# Shaping a minibinder against a pentapeptide repeat-containing protein

The target, a pentapeptide repeat-containing protein: MANRLNAMVTYPRLTVYSEENFLGRSAIFRGNLGIRNLDTRLGGIESLKFFSTSSNATLVLFTRTNFRGNFRVFRGNTNIRDLDDIIGGNDAESLISTNVRLSLEEIRAIRDSGSLPSGYRLL

The starting binder, 70 residues in three helices: VTKEEIEEFKRLLSKEERKEFWKRFDEAWRRLAKEVAGSESDKEAHARLDAMYKKMLREALAKKKEELEQ

Here is the predicted structure of the unmutated complex.
């Protein structure tokens, strides 16, 4: 049986991959976080799997680093096999992975400030 | 799923066929992920999700190879 404290802090589980189609090197990140630059981890992150026990969990992909540019929002469990063409023909360059529902207004505030909400890991 | 399998998948299936496969995969993945999220250990849940991916890709390859043998 999973530890209740571990269950409370383990989601979302974000598995990132260095190649498209969930191939290559991989890493697992857990909890509420942002990745400032998808191009510098694992030699460039190209695909991902986003898993949570909450349907409110939110994945936001941005077209520029540091949570800038245009963005696309995914709610609930999601996989993305190719991050290079996810936002109107633009690459995803940064992301937010969180276990709570972020409204569009909250996401725009993050984009405009470049700052994550309190309690989020900055990667 | 191996890199060789993905390369074969890209070679044998058309762009339209691959788009339809990934659409079916996304739906299946979300459905299974919802099912396992509340009832299984994290390790078991992800093993089932990974197994589904392998099964779907290999079935798609096998079906296409059979069609091409005609």
């Amino acid at each position: 049986m999973a530890n209740r404290l571990n269950a409370m802090v383990t989601y979302p589980r974000l598995t990132v991959y260095s190649e498209e189609n969930f191939l290559g090197r991989s890493a697992i990140f857990r909890g509420n976080l942002g990745i400032r630059n998808l191009d510098t981890r694992l030699g460039g992150i190209e695909s991902l799997k986003f898993f949570s026990t909450s349907s409110n969990a939110t994945l936001v992909l941005f077209t520029r680093t540091n949570f800038r540019g245009n963005f696309r929002v995914f709610r609930g469990n999601t996989n993305i096999r190719d991050l290079d063409d996810i936002i109107g023909g633009n690459d995803a360059e940064s992301l937010i992975s969180t276990n709570v529902r972020l409204s569009l207004e909250e996401i725009r505030a993050i984009r405009d400030s470049g700052s994550l909400p309190s309690g989020y890991r900055l990667l | 799923v191996t890199k060789e399998e993905i390369e074969e998948f890209k070679r044998l299936l058309s762009k339209e066929e691959r788009k339809e496969f990934w659409k079916r995969f996304d739906e299946a993945w979300r459905r299974l992920a919802k099912e396992v999220a509340g009832s299984e250990s994290d390790k078991e849940a992800h093993a089932r999700l990974d197994a589904m991916y392998k099964k779907m890709l290999r079935e798609a390859l096998a079906k296409k190879k059979e069609e091409l043998e005609q």

The site on the target is built on strands that carry basic residues (R13, R30, K49), aromatic and aliphatic ones (Y17, I28, F51) and the polar N79. Loops add the stretch from E19 to L23, along with Y11, N77 and R81, and a helix supplies M8.

All structures here are computed, and each outcome comes from comparing predicted interfaces, with nothing measured. Each trial mutates the best design so far, called the template. The first template is the starting binder, which has no reliable predicted position on the target.

## Helices 2 and 3 and the loop between them

Trial 1 changes K to E at position 19 and L to F at position 49. Does this raise, lower or preserve predicted binding? It raises it. The binder now takes a defined position, with its E19, in helix 2, forming a salt bridge to target R81, and its F49, in helix 3, grazing target R13 and K49. An acid plausibly suits the neighbourhood of an arginine better than a lysine does, but either mutation could be responsible. Both enter the template.

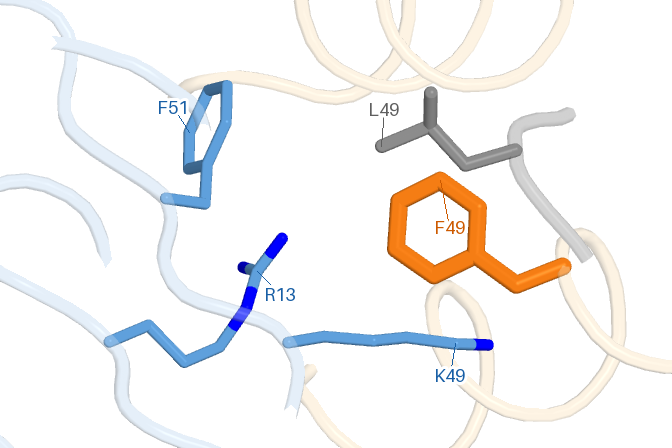
L to F at binder position 49 beside target R13, K49 and F51, with the old side chain gray, the new one orange and target residues blue. These views use one predicted model apiece and draw its polar contacts as dashes; the text follows the consensus of the predictions, so the two can differ.

Trial 2 changes F to E at position 25, D to S at 26, S to V at 39 and D to G at 42. Is this variant a weaker or stronger partner? Much weaker, the prediction suggests, and it cannot be placed reliably. In the template, binder F25 rests on target F22, while binder D42 pairs with target R13 and R30 and lies against I28. Binder D26 only brushes target N79, and binder S39 has no steady partner. Losing the ring or the acid at 42 seems the likeliest cause. The template stays.

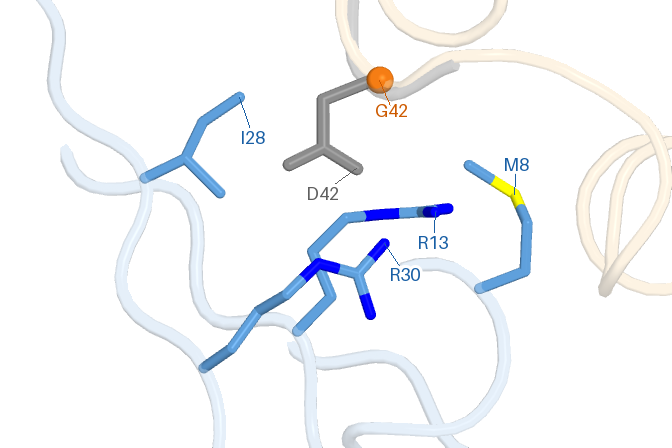
D to G at position 42, laid onto the template's pose, with target M8, R13, I28 and R30.

In trial 3, does changing A to V at position 37 and D to N at position 42 help or hurt? It hurts predicted binding badly, leaving no dependable pose. Binder A37, in the loop, sits against target F51, where a branched valine may not fit. Asparagine at 42 keeps roughly the shape of aspartate but lacks the charge that pairs with target R13 and R30. Either could explain the drop, and neither is kept.

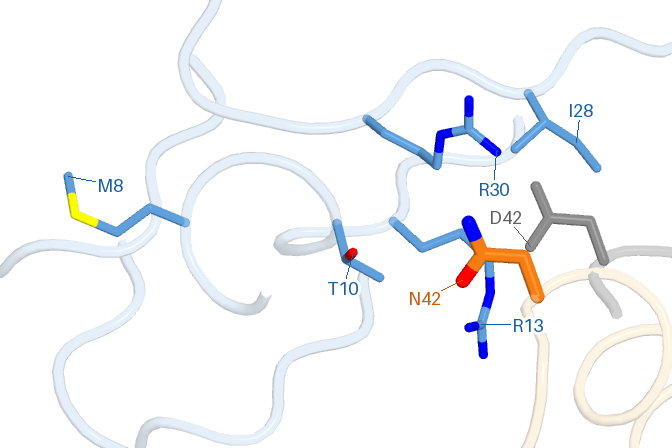
D to N at position 42, with target M8, R13, I28 and R30.

How would trial 4, G to S at position 38 and Y to M at position 53, change engagement with the target? It weakens the modelled engagement, and the placement becomes uncertain. In the template, the backbone of binder G38 hydrogen bonds to target Y11, while binder Y53 bonds to the backbone of target N21 and leans on F22. Methionine has no hydroxyl for that bond, and serine may resist a loop shape that glycine allows. Both are dropped.

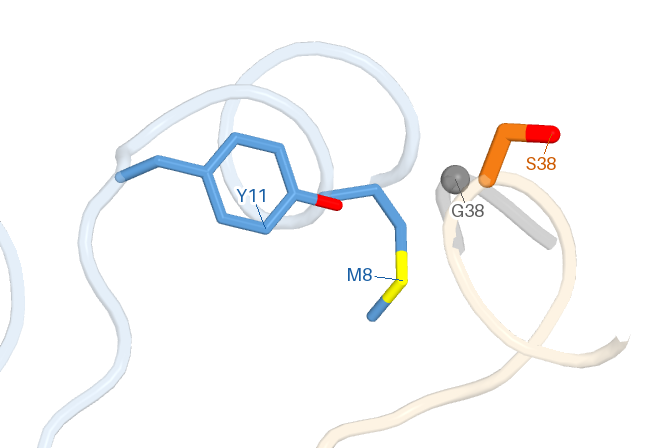
G to S at position 38, laid onto the template's pose, with target M8 and Y11.

Trial 5 changes F to W at position 25 and E to N at position 40. Is predicted binding raised, lowered or preserved? It is sharply lowered, with no trustworthy pose. Binder F25 lies on target F22, whereas binder E40 only skims target M8. An indole too bulky for the space beside F22 is a reasonable guess, though the loop mutation cannot be ruled out. The template is unchanged.

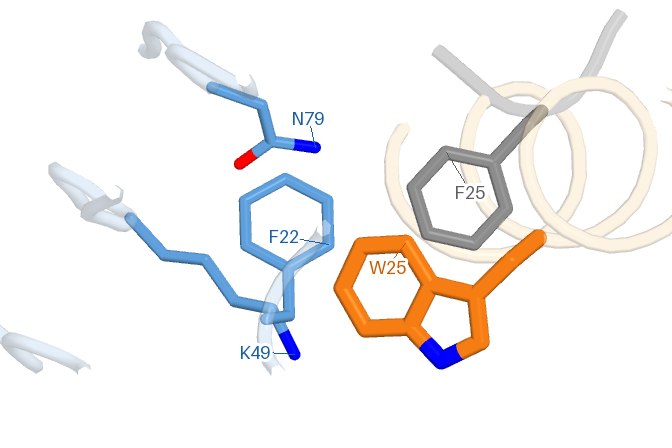
F to W at position 25, with target F22, K49 and N79.

Trial 6 changes R to I at position 30. Is the variant a weaker or stronger partner? Far stronger, by prediction. The binder's arginine, in helix 2, hydrogen bonds to the backbone of target N77, and the isoleucine instead packs against that residue. Elsewhere, binder K34 gains contact with target F51, and binder E40 forms salt bridges to target R13 and R30. A compact, uncharged side chain may let the helix settle better on this rather basic surface. I30 joins the template.

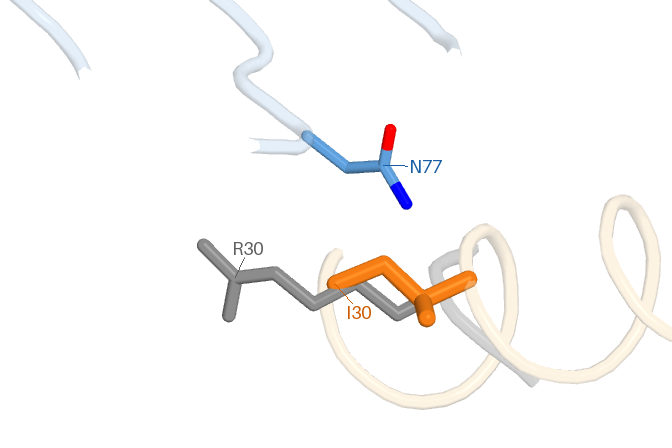
R to I at binder position 30, with target N77.

In trial 7, does S to G at position 41 help or hurt? It hurts greatly in the prediction. Neither residue at this loop position has a steady target contact, yet neighbouring binder E40 loses its salt bridges to target R13 and R30. The effect is probably indirect, with glycine's extra backbone freedom altering the loop's shape. Serine stays.

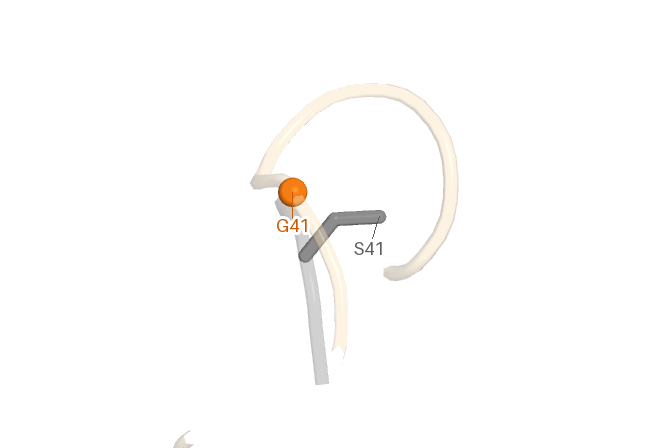
S to G at position 41, with no target residue close enough to draw.

How would trial 8, W to Y at position 29 together with S to G at position 41, change engagement? It greatly weakens the computed engagement. Binder W29 spreads over target K49, F50, F51, N77 and N79, while the smaller tyrosine reaches only K49 and N79. Binder E40 again loses its salt bridges, and binder K34 leaves target F51. Since G41 alone is already very damaging, this says little about the tyrosine. Neither mutation is kept.

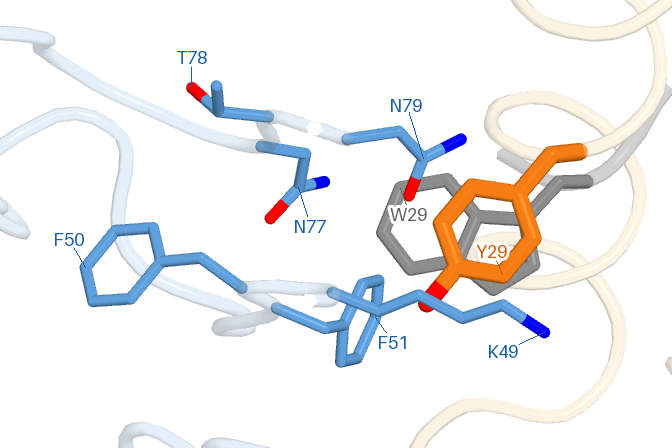
W to Y at position 29, with target K49, F50, F51, N77 and N79.

## Helix 1, the aromatic face of helix 2 and the loop

Trial 9 changes K to R at position 3 and F to Y at position 25. Does it raise, lower or preserve predicted binding? It roughly preserves it. Either base at position 3, in helix 1, pairs with target E19. Binder Y25 keeps the contact with target F22 and adds packing and a hydrogen bond to target K49. Binder D42 and F49 gain packing on target R30 and R13 respectively, but binder E40 loses its salt bridges and F49 leaves target F22. Gains and losses may cancel, and the template stands.

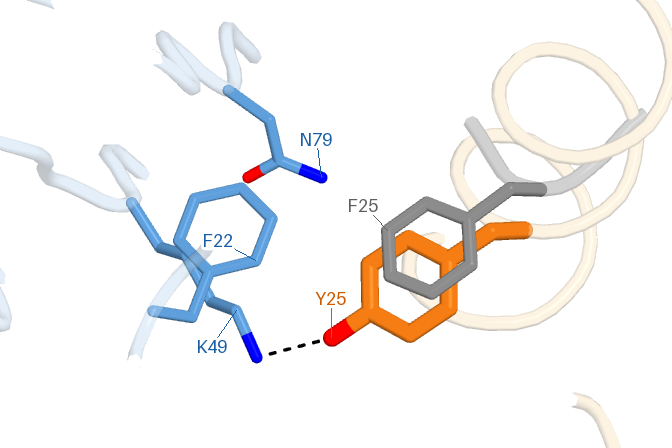
F to Y at position 25, with target F22, K49 and N79.

Trial 10 changes K to R at position 3, I to M at 6, S to K at 39 and E to L at 40. Is this a weaker or stronger partner? Stronger, as modelled. Binder R3 keeps the salt bridge to target E19, and binder M6 nestles against target N21 and L23, which isoleucine hardly reaches. Binder K39 and L40 just graze target M8, so the E40 salt bridges are gone and appear dispensable. Binder W22 gains packing on target N21 and F22, and binder F25 on target K49, while binder F49 loses its packing on target F22 and K49. Methionine's reach is an attractive explanation, but it is not isolated. All four mutations enter the template.

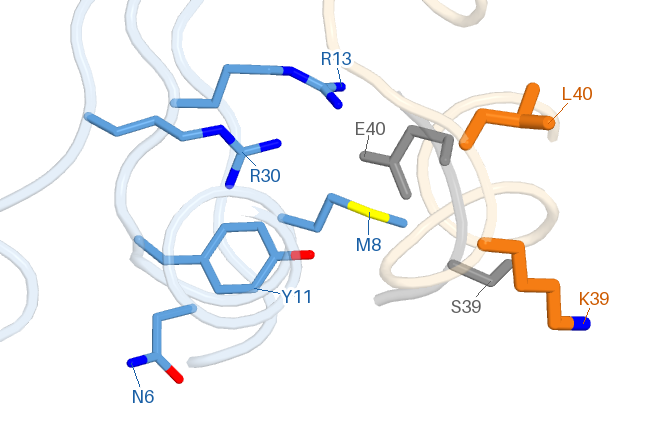
E to L at position 40 and S to K at position 39, with target N6, M8, Y11, R13 and R30.

In trial 11, does K to A at position 39 with S to G at position 41 help or hurt? It hurts predicted binding. Binder K39 and S41 both brush target M8. After mutation, A39 brushes target N3 and G41 has no steady partner. Such faint contacts explain little, although another loss with G41 fits the idea that loop shape matters. Both mutations are discarded.

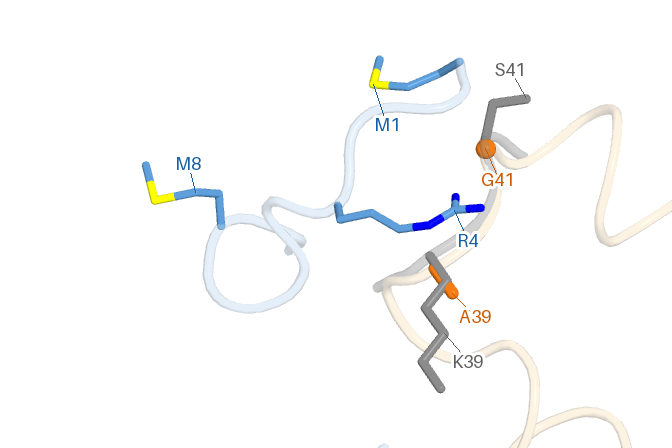
K to A at position 39 and S to G at position 41, with target M1, R4 and M8.

How would trial 12, F to Y at position 25 and W to Y at position 29, change engagement? It strengthens the predicted engagement. Binder Y25 keeps its packing on target F22 and K49 and adds a hydrogen bond to K49. Binder Y29 gives up target F50, F51 and N77 but retains K49 and N79 and hydrogen bonds to R13. Binder A37 also leaves target F51. Hydroxyls that meet basic side chains may outweigh the lost packing, though neither tyrosine is tested alone. Both are carried forward.

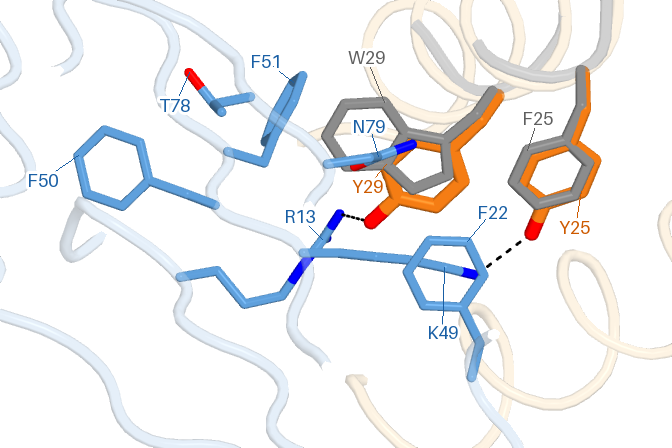
W to Y at position 29 and F to Y at position 25, with target R13, F22, K49, F51 and N79.

Trial 13 changes V to I at position 1 and R to I at position 3. Is predicted binding raised, lowered or preserved? It falls steeply, and the binder has no secure placement. In the template, binder V1 rests on target L23 and binder R3 pairs with target E19. The first mutation is conservative, so the lost salt bridge is the likelier cause. The template keeps V1 and R3.

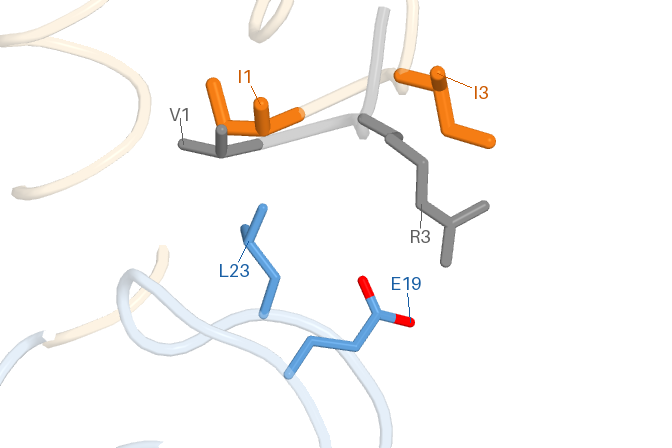
R to I at position 3 and V to I at position 1, laid onto the template's pose, with target E19 and L23.

## The target's arginines and the edges of the site

Trial 14 changes E to F at position 19 and F to Y at position 49. Is the variant a weaker or stronger partner? Apparently neither, in the prediction. Binder F19 has no steady contact to replace the salt bridge with target R81. Binder Y49 lies against target R13, as the phenylalanine does, and adds a hydrogen bond to it. The effects may offset each other or both be small. The template is retained.

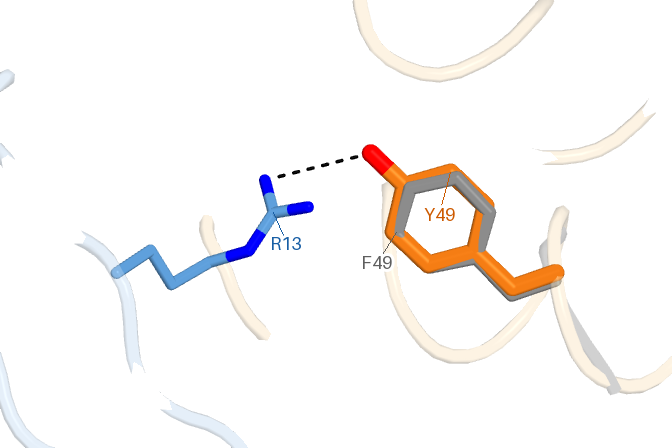
F to Y at binder position 49, with target R13.

In trial 15, does L to G at position 40 help or hurt? It hurts the computed binding. Binder L40 only skims target M8, and glycine loses even that. So light a contact hardly accounts for the result, and added loop flexibility may contribute. Leucine stays.

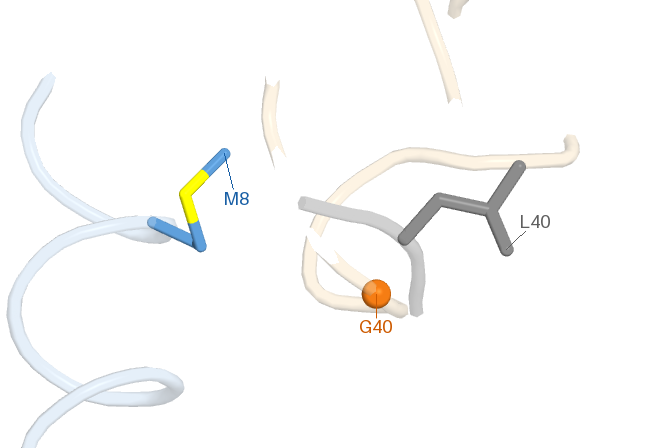
L to G at position 40, with target M8.

How would trial 16, M to L at position 6, change engagement? It severely weakens the modelled engagement, and no reliable pose remains. Binder M6 lies against target N21 and L23. Leucine is also hydrophobic, but it is shorter and branched, like the original isoleucine that scarcely reaches those residues. This spot seems to favor a long, flexible side chain, and methionine is kept.

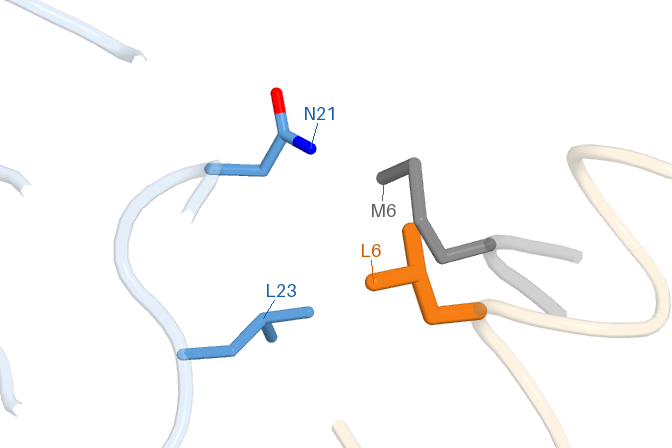
M to L at position 6, with target N21 and L23.

Trial 17 changes D to R at position 42. Does this raise, lower or preserve predicted binding? It lowers it drastically, leaving the placement unresolved. In the template, binder D42 touches target I28 and forms a salt bridge with target R30. Arginine brings bulk and a like charge to that basic patch. The poor results of the variants with glycine and asparagine here also fit a need for negative charge. Aspartate stays.

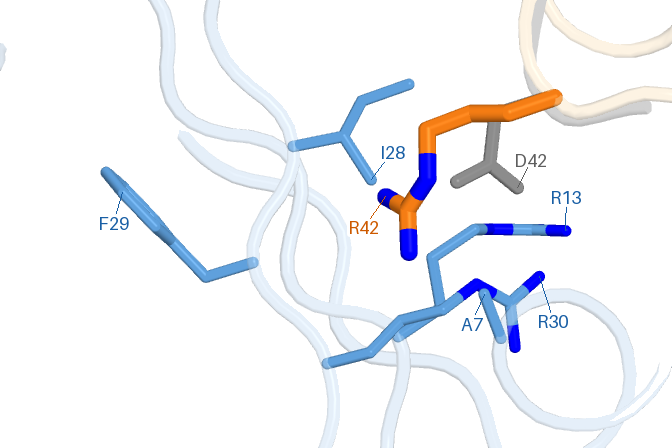
D to R at position 42, laid onto the template's pose, with target R13, I28 and R30.

Trial 18 changes A to R at position 33 and S to F at position 41. Is this a weaker or stronger partner? Much weaker by prediction, with no convincing pose. Binder A33, in helix 2, sits against target F51, and binder S41 lightly touches target M8. Both replacements are far larger and may crowd the interface or distort the loop, but their shares cannot be separated. Neither is adopted.

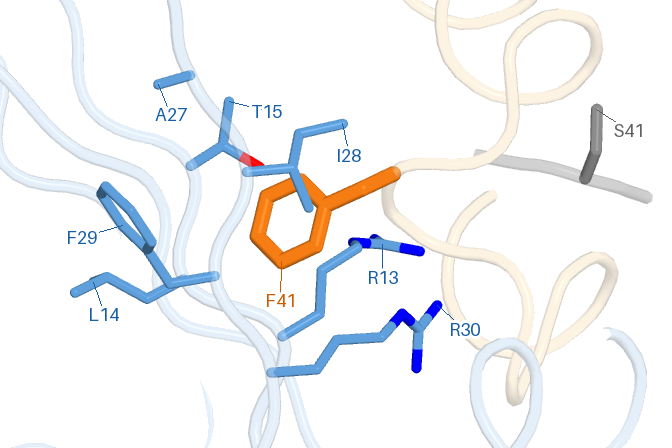
S to F at position 41, laid onto the template's pose, with target R13, T15, I28 and R30.

In trial 19, does K to R at position 10 with F to Y at position 49 help or hurt? Neither, as predicted binding is about the same. Binder K10 grazes target E20 and N21, and arginine grazes only N21. Binder Y49 again adds a hydrogen bond to target R13 without a clear gain, which suggests that the ring supplies most of what this position offers. The template stands.

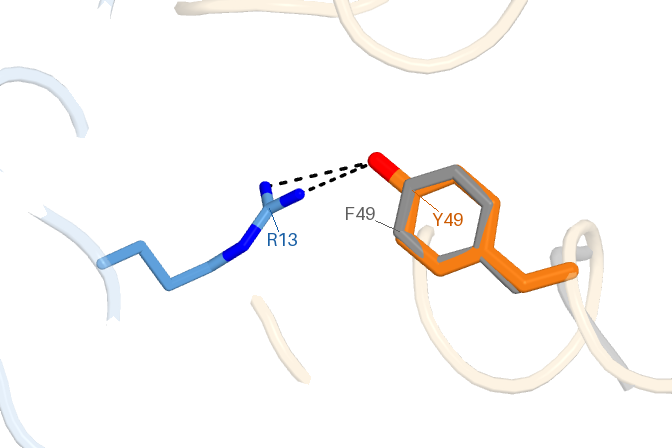
F to Y at binder position 49, beside target R13.

## The whole interface

The best design is the one from trial 12, which also carries the mutations of trials 1, 6 and 10. It is predicted to bind far better than the starting binder, and its interface is modelled with confidence.

Its sequence: VTREEMEEFKRLLSKEEREEFWKRYDEAYIRLAKEVAGKLSDKEAHARFDAMYKKMLREALAKKKEELEQ

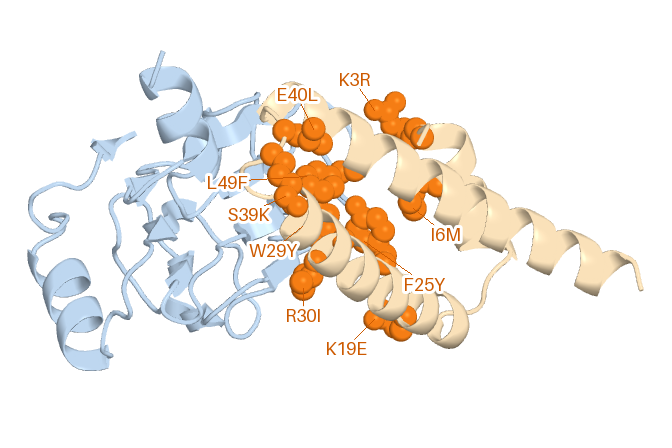
The final complex, with the target pale blue, the binder pale orange and side chains that differ from the start as orange spheres.

Along binder helix 2, the predictions favor aromatic and compact nonpolar side chains. W22 covers target N21, F22 and R81, and the tyrosines at 25 and 29 combine packing with hydrogen bonds to target K49 and R13. Isoleucine at 30, against target N77, is the one gain traced to a single mutation. Binder A33 and K34 meet target F51, while binder E19 and D26 make polar links to target R81 and N79.

On helix 1, they favor methionine at 6 for target N21 and L23, and probably a positive charge at 3 for target E19. On helix 3, they favor aspartate at 42 for target R30 and accept either phenylalanine or tyrosine at 49 against target R13. Binder H46 rests on target Y17, and binder Y53 bonds to the backbone of target N21.

The predictions argue most directly against reversing the charge at 42, placing leucine at 6, or putting glycine at 40 or 41, even though those two loop positions scarcely touch the target. Less certainly, because the mutations come in combinations, they also disfavor a neutral residue at 3 or 42, glutamate or tryptophan at 25, and added bulk at 33, 37 or 41.